The starting design was a 68-residue minibinder that lay with its third strand paired against a strand of its target, an HPr-rel-A system PqqD family protein from Thiodictyon.

Target sequence: MLSSASNRPPLYEVCPADKLVWAHWEADSSLYHRGTGETHLLSPLPTEIVRTLERGPLTLTELAAVLAGVCETPDSADWQDKLGRILGDLMALEIVDRRDDED

Starting design: MPKRKVLILTENGAFIVKASEDGSIITIKAARFSREEIEEIKRENPDLIVIEAESEEEALRQVRELLR

All structures and effects on binding here are a prediction model's presumably reasonable guesses, not measurements.

Binder Ser24, Ile26 and Ile28 made backbone hydrogen bonds with target Ser43, Leu41 and Thr39, respectively. Between them, binder Ile25 nestled against target Leu42, Pro46 and Leu90, and binder Thr27 met target Glu38 and His40. From the binder's second helix, Leu60 and Arg64 leaned on target Trp25. Salt bridges joined binder Arg64 to target Glu26 and binder Lys3 to target Asp89.

Each candidate was made by editing the incumbent, the best binder so far, and was compared with it.

## Candidate 1

Lys29Leu changed a strand residue resting on target Glu38, while Glu57Asp and Leu60His changed helix residues that respectively grazed and pressed on target Trp25. All told, the variant was predicted to bind about as well as the incumbent, which stayed. Leu29 only brushed target Glu38, Asp57 approached the like-charged target Glu26, and His60 settled on target Leu41. Small gains and losses may have cancelled.

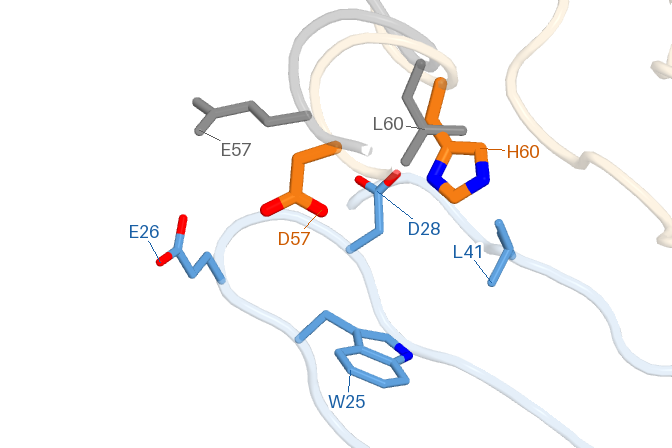
Leu60His and Glu57Asp near target Trp25, Glu26 and Leu41, with the old binder overlaid on the new pose (old side chains gray, new orange, target residues blue). Only one of the repeated predictions is pictured each time, with dashes for its possible hydrogen bonds; only those that persist from model to model count as bonds in the text.

## Candidate 2

Ile25Ala shortened the side chain touching target Leu42, Pro46 and Leu90, and Leu60Pro replaced a contact with target Trp25. Computationally, this binder compared unfavorably with the incumbent. It could not be placed reliably on the target. Lost hydrophobic contact, a helix disturbed by proline, or both could have been responsible.

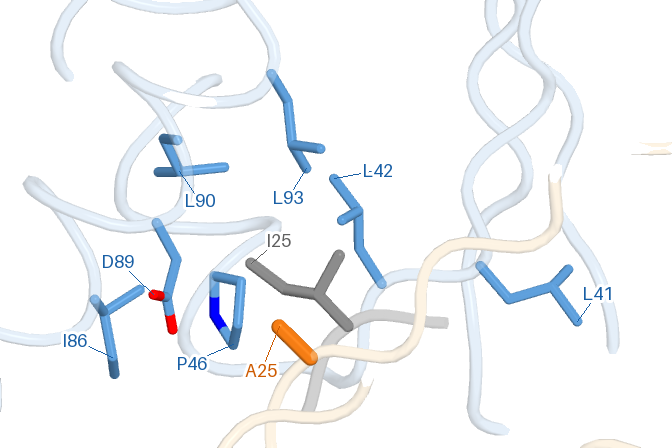
Ile25Ala beside target Leu42, Pro46 and Leu90.

## Candidate 3

Ile25Leu, Ile26His and Lys29Thr altered strand residues that met the target's Leu42 patch, Leu41 backbone and Glu38, respectively. According to the prediction, the variant bound far worse than the incumbent. No dependable pose emerged. Isoleucine's branched side chain favors strands, so removing two may have loosened the pairing.

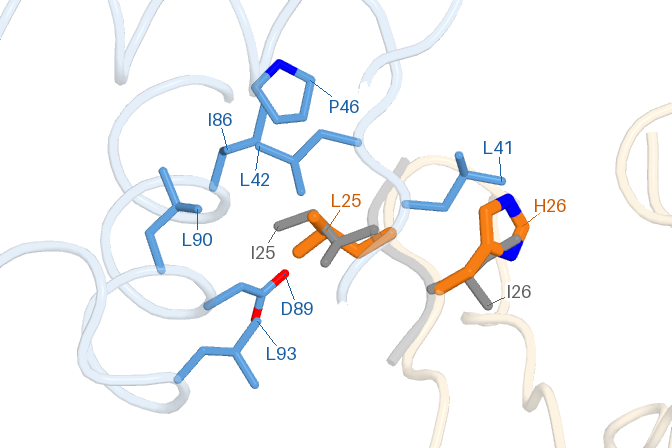
Ile25Leu and Ile26His near target Leu41, Leu42, Pro46 and Leu90.

## Candidate 4

Gly23Tyr changed a loop residue without a steady partner, Ile28Val one paired with the backbone of target Thr39, and Leu60Tyr one touching target Trp25. Under these edits, the interface was expected to become stronger, and all three were carried forward.

Val28 kept the backbone bond, and neither tyrosine made a lasting contact, but binder Leu67 now lay against target Leu41, Leu42 and Ser43. The binder may have seated itself differently, though no single edit could be credited.

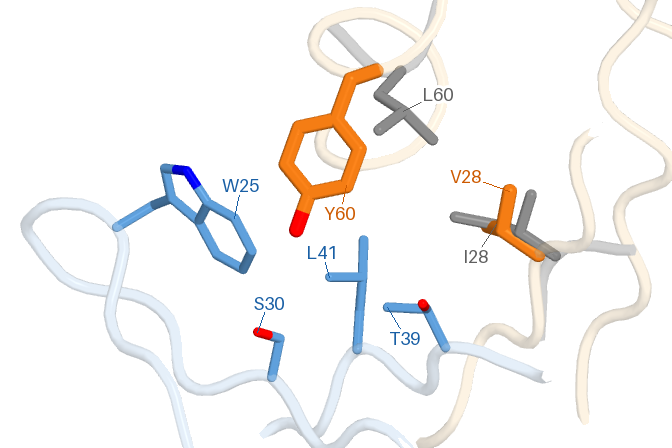
Ile28Val and Leu60Tyr near target Trp25, Thr39 and Leu41.

## Candidate 5

This candidate combined Ser20Asn, Ser24Ala and Arg64His. In the incumbent, Ser20 grazed target Asp89, Ser24 hydrogen-bonded to target Ser43 and touched target Pro46, and Arg64 formed a salt bridge with target Asp28. With these edits, predicted binding got far worse. The model found no convincing placement, perhaps because the hydroxyl at binder position 24 and the salt bridge disappeared together.

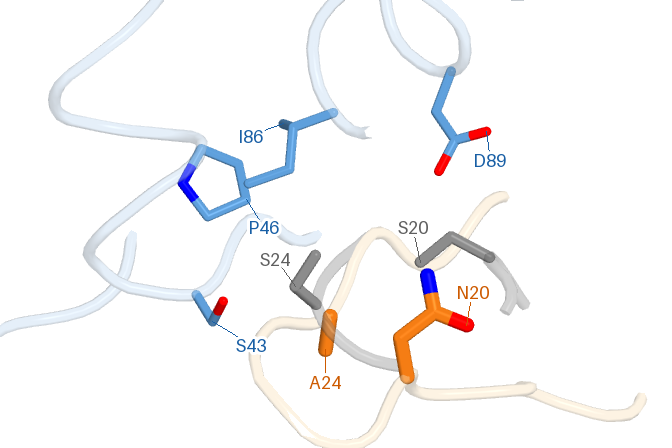
Ser24Ala and Ser20Asn near target Ser43, Pro46 and Asp89.

## Candidate 6

Ser20Asn, at the light contact with target Asp89, was paired with Lys29Gln, at the contact with target Glu38. The bottom line was poorer predicted binding. Asn20 hydrogen-bonded to target Asp89, Gln29 still lay on target Glu38, and binder Arg64 gained a salt bridge to target Glu26. However, binder Leu67 lost its packing. That shift, or the removal of a positive charge beside a glutamate, may have outweighed the gains.

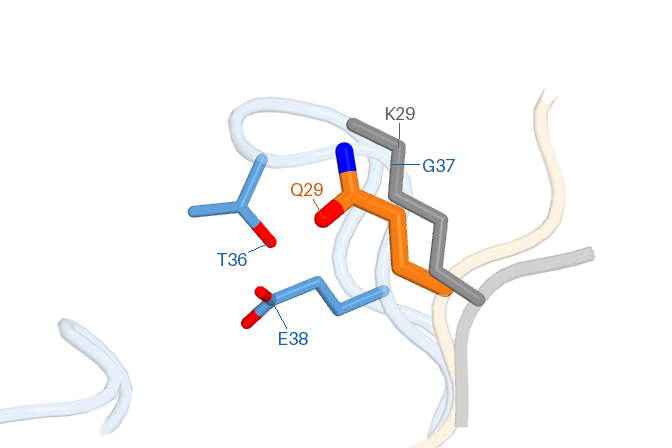
Lys29Gln beside target Thr36, Gly37 and Glu38.

## Candidate 7

Ser20Gln, Val28Ile and Val63Ile enlarged residues that respectively brushed target Asp89, paired with target Thr39 and touched target Leu41. All told, the variant bound more weakly in the model. Gln20 rested on target Asp89, both isoleucines met target Leu41, and the backbone bond survived. These contacts did not explain the decline, although crowding around target Leu41 was a possibility.

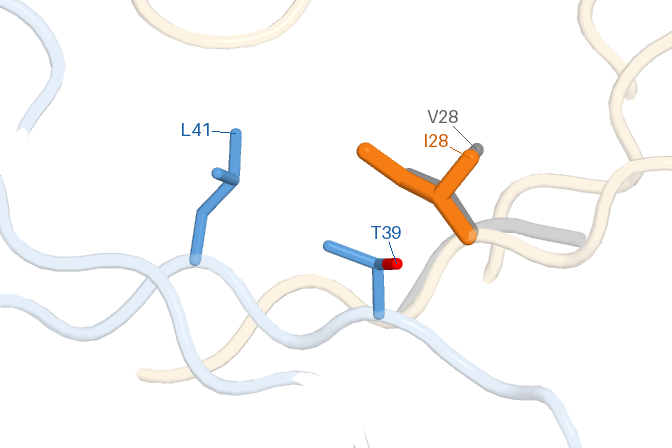
Val28Ile beside target Thr39 and Leu41.

## Candidate 8

Lys29Arg changed the residue lying on target Glu38, and Tyr60Phe took the hydroxyl from a ring with no steady target contact. Computationally, this binder bound less favorably than the incumbent. Arg29 formed a salt bridge with target Glu38 and Phe60 fitted against target Trp25, Thr39 and Leu41, but binder Leu67 lost its hold. Attractive local contacts may have come at the expense of the overall fit.

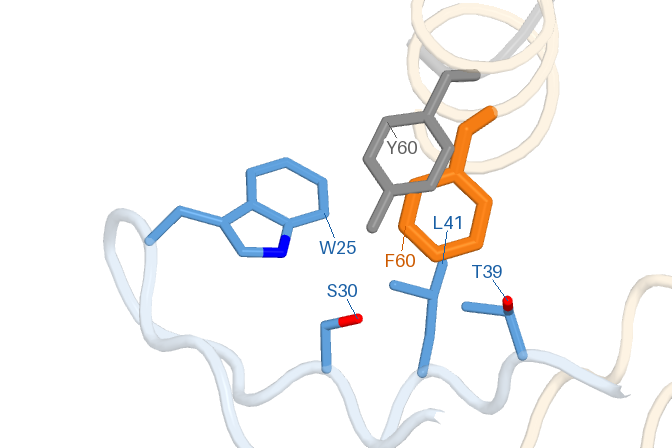
Tyr60Phe near target Trp25, Thr39 and Leu41.

## Candidate 9

Ser20Lys and Lys29Arg changed the neighbors of target Asp89 and Glu38, while Leu67Asn replaced the side chain covering target Leu41, Leu42 and Ser43. According to the prediction, the variant bound far worse than the incumbent. Its position on the target was uncertain, leaving the cause unresolved. Offering positive charges to acidic residues was evidently not enough in this combination.

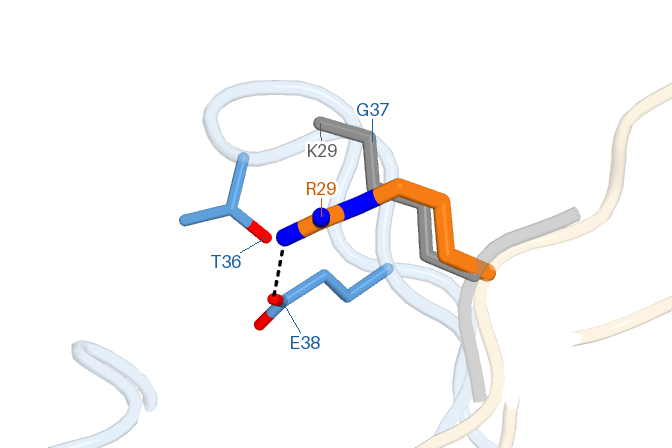
Lys29Arg beside target Thr36, Gly37 and Glu38.

## Candidate 10

Arg64Gln replaced the salt-bridge partner of target Asp28, and Leu67Phe put a ring where leucine met target Leu41, Leu42 and Ser43. Under these edits, the modelled interface became weaker. Gln64 only skimmed target Trp25, Asp28 and Leu41, and Phe67 found no stable contact. Neutral glutamine could not replace the charge pair, and the rigid ring may have fitted poorly.

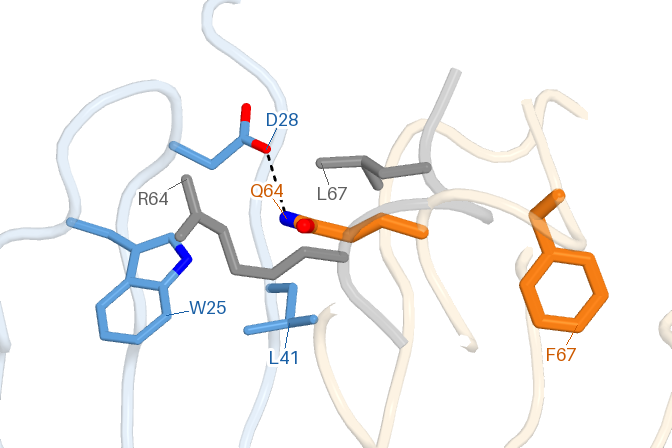
Leu67Phe and Arg64Gln near target Trp25, Asp28 and Leu41, with the old binder overlaid on the new pose.

## Candidate 11

Glu21Arg reversed a loop charge that had no steady partner, Ser24Ala changed the residue against target Ser43 and Pro46, and Arg64Leu replaced the partner of target Asp28. Here, computed binding got far worse, and no reliable pose was found. As in candidate 5, binder Ser24 and Arg64 were removed together, suggesting that at least one mattered without showing which.

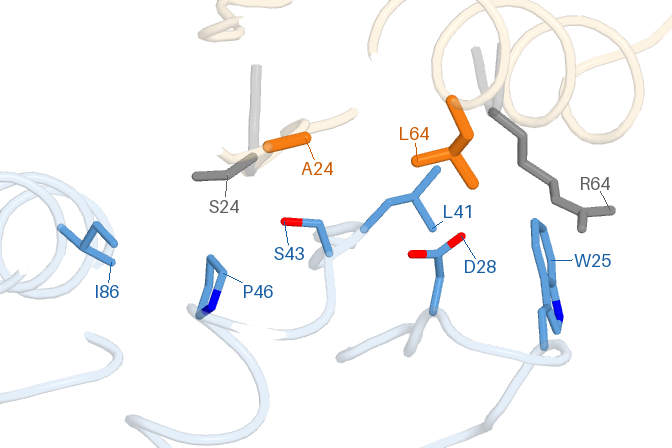
Ser24Ala and Arg64Leu near target Trp25, Asp28, Ser43 and Pro46.

## Candidate 12

Ser20Tyr enlarged the residue grazing target Asp89, and Ile26Pro changed the one paired with the backbone of target Leu41. The upshot was much poorer predicted binding, with no trustworthy placement. Proline lacks a backbone amide hydrogen and fits strands badly, so disrupted pairing was a likely cause, though the tyrosine could have contributed.

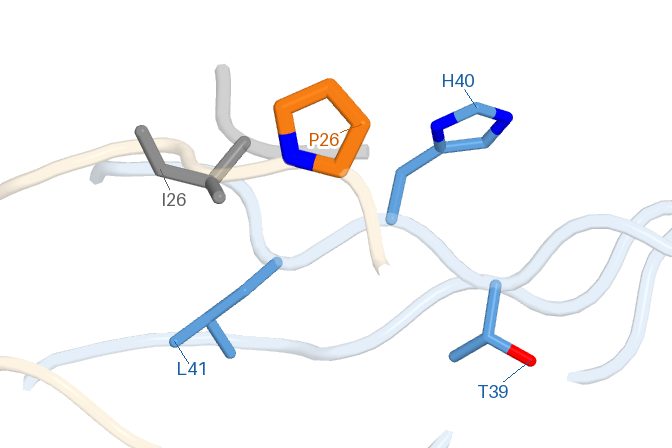
Ile26Pro opposite target Thr39, His40 and Leu41.

## Candidate 13

Thr27His, Val28His and Arg64Met came together. Thr27 had touched target Glu38 and hydrogen-bonded to target His40, Val28 had paired with target Thr39, and Arg64 had bridged to target Asp28. All told, the variant was predicted to bind far more weakly. It took no clear pose. Two bulky histidines may have spoiled the strand's fit, while methionine offered the aspartate no opposite charge.

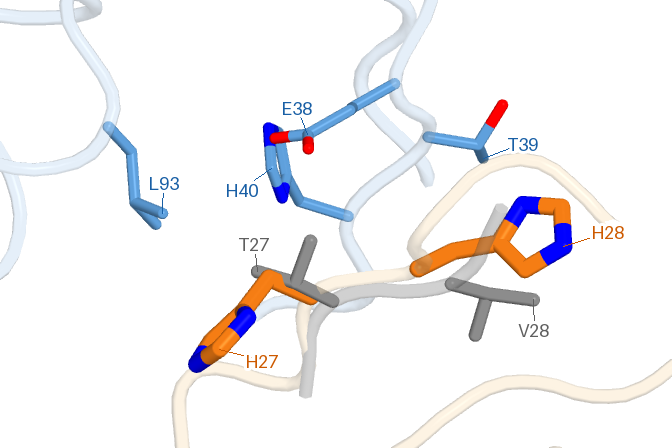
Thr27His and Val28His near target Glu38, Thr39 and His40.

## Candidate 14

Lys18Glu changed a second-strand residue without steady target contact, and Leu67Arg replaced the leucine on target Leu41, Leu42 and Ser43. Computationally, this binder bound comparably to the incumbent, which was retained. Arg67 touched target Ser43 and formed a salt bridge with target Asp28, while binder Lys29 and Arg61 gained bridges to target Glu38 and Glu26, respectively. Charge pairing may have offset the lost hydrophobic contact.

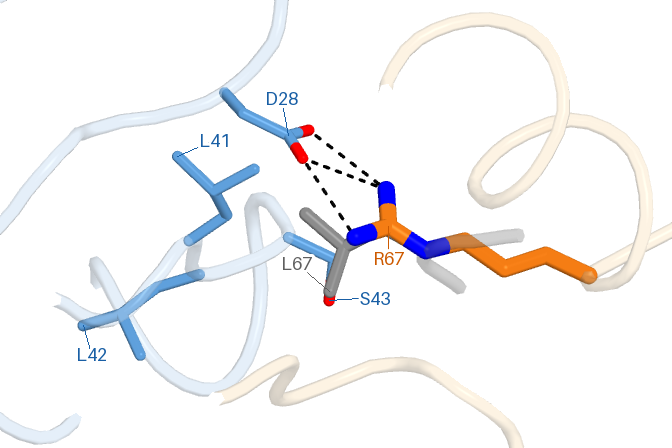
Leu67Arg near target Asp28, Leu41 and Ser43, with the old binder overlaid on the new pose.

## Candidate 15

Phe33Leu altered a loop residue with no lasting target contact, and Leu67Glu put an acid where leucine covered target Leu41, Leu42 and Ser43. According to the prediction, the variant bound better than the incumbent, and both edits were carried forward.

Glu67 hydrogen-bonded to target Ser43. Elsewhere in the binder, Ser20 settled on target Asp89, Arg61 bridged to target Glu26, and Arg64 hydrogen-bonded to the backbone of target Leu41. This polar network may have helped, but an indirect effect of Phe33Leu could not be excluded.

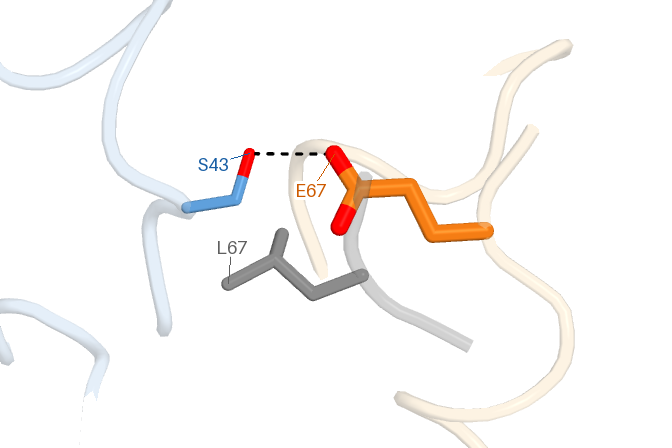
Leu67Glu beside target Ser43, with the old binder overlaid on the new pose.

## Candidate 16

Arg4Pro, in a loop, and Val63Ala, in the second helix, changed residues with no steady target contact in the incumbent. Glu67Leu exchanged the hydrogen-bond partner of target Ser43 for the original leucine. Under these edits, the predicted interface became far stronger, and this candidate became the incumbent.

Leu67 again covered target Leu41, Leu42 and Ser43, and Ala63 lightly touched target Leu41. Binder Ile26 gained packing against target Leu41, binder Tyr60 moved from that leucine to target Thr39, and binder Lys29 hydrogen-bonded to the backbone of target Thr36. The newly acquired bonds of binder Arg61 and Arg64 were lost. A smaller residue at binder position 63 may have allowed closer seating, consistent with the decline when candidate 7 enlarged it, but neither candidate isolated that effect.

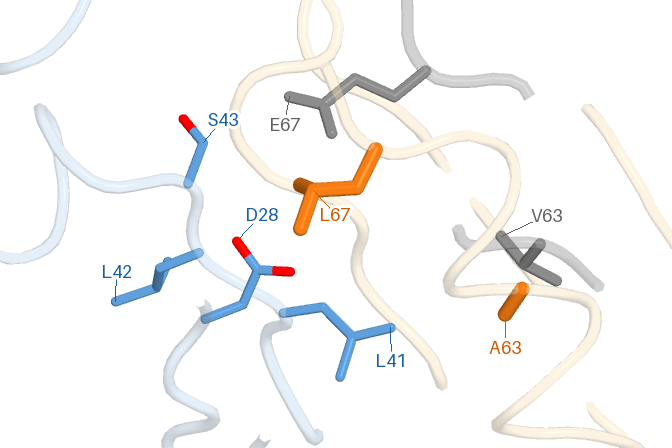
Glu67Leu and Val63Ala near target Leu41, Leu42 and Ser43, with the old binder overlaid on the new pose.

## Candidate 17

Ile25Glu changed the residue against target Leu42, Pro46 and Leu90, Lys29Leu the partner of target Thr36 and Glu38, and Tyr60Ile the ring on target Thr39. With these edits, predicted binding got far worse, and the incumbent stayed. No reliable pose remained. Placing a charge against a hydrophobic patch was probably costly, although the other edits may have shared the blame.

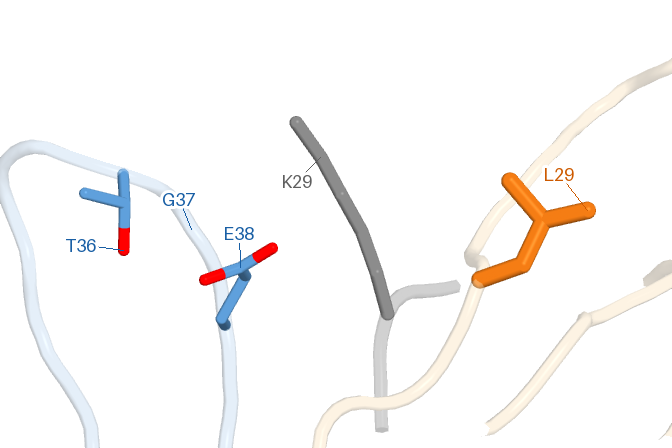
Lys29Leu near target Thr36, Gly37 and Glu38, with the variant overlaid on the earlier design's pose.

## What the predictions favored

Candidate 16 was the best design overall, with far better predicted binding than the start. It carried Arg4Pro, Gly23Tyr, Ile28Val, Phe33Leu, Leu60Tyr and Val63Ala.

Final design: MPKPKVLILTENGAFIVKASEDYSIITVKAARLSREEIEEIKRENPDLIVIEAESEEEAYRQARELLR

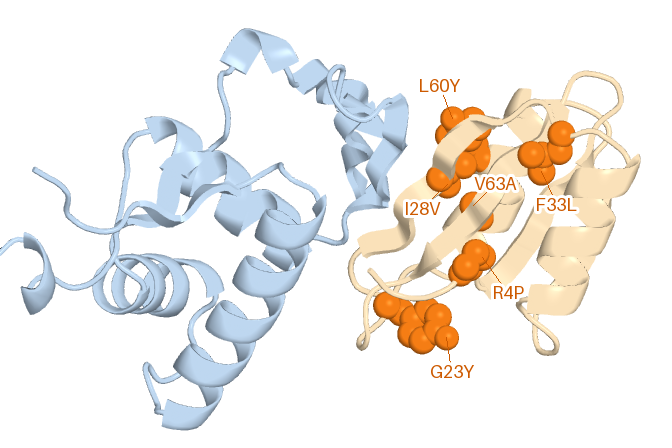
The final complex, with the target pale blue, the binder pale orange and side chains that differ from the start as orange spheres.

The predictions favored a binder whose residues 24 to 29 ran along target residues 36 to 43, held by backbone hydrogen bonds. In the binder, this meant serine at 24, hydrophobic isoleucine at 25 for the target's Leu42, Pro46 and Leu90 patch, and strand-forming isoleucine, threonine and valine at 26 to 28. Lysine at 29 completed the segment by reaching target Thr36 and Glu38.

On and just beyond the binder's second helix, the favored combination was Tyr60 against target Thr39, a small residue at 63, positive Arg64 against target Trp25 and Asp28, and Leu67 across target Leu41, Leu42 and Ser43. Position 67 also tolerated arginine or glutamate when they found polar partners.

Because edits always came in groups, the warnings remained inferences. The predictions disfavored designs with proline or histidine in the pairing strand, a tiny or charged residue at 25, added bulk at 28 and 63, or no arginine at 64. They also gave little reason to pursue an extra hydrogen bond or salt bridge unless the rest of the interface stayed well seated.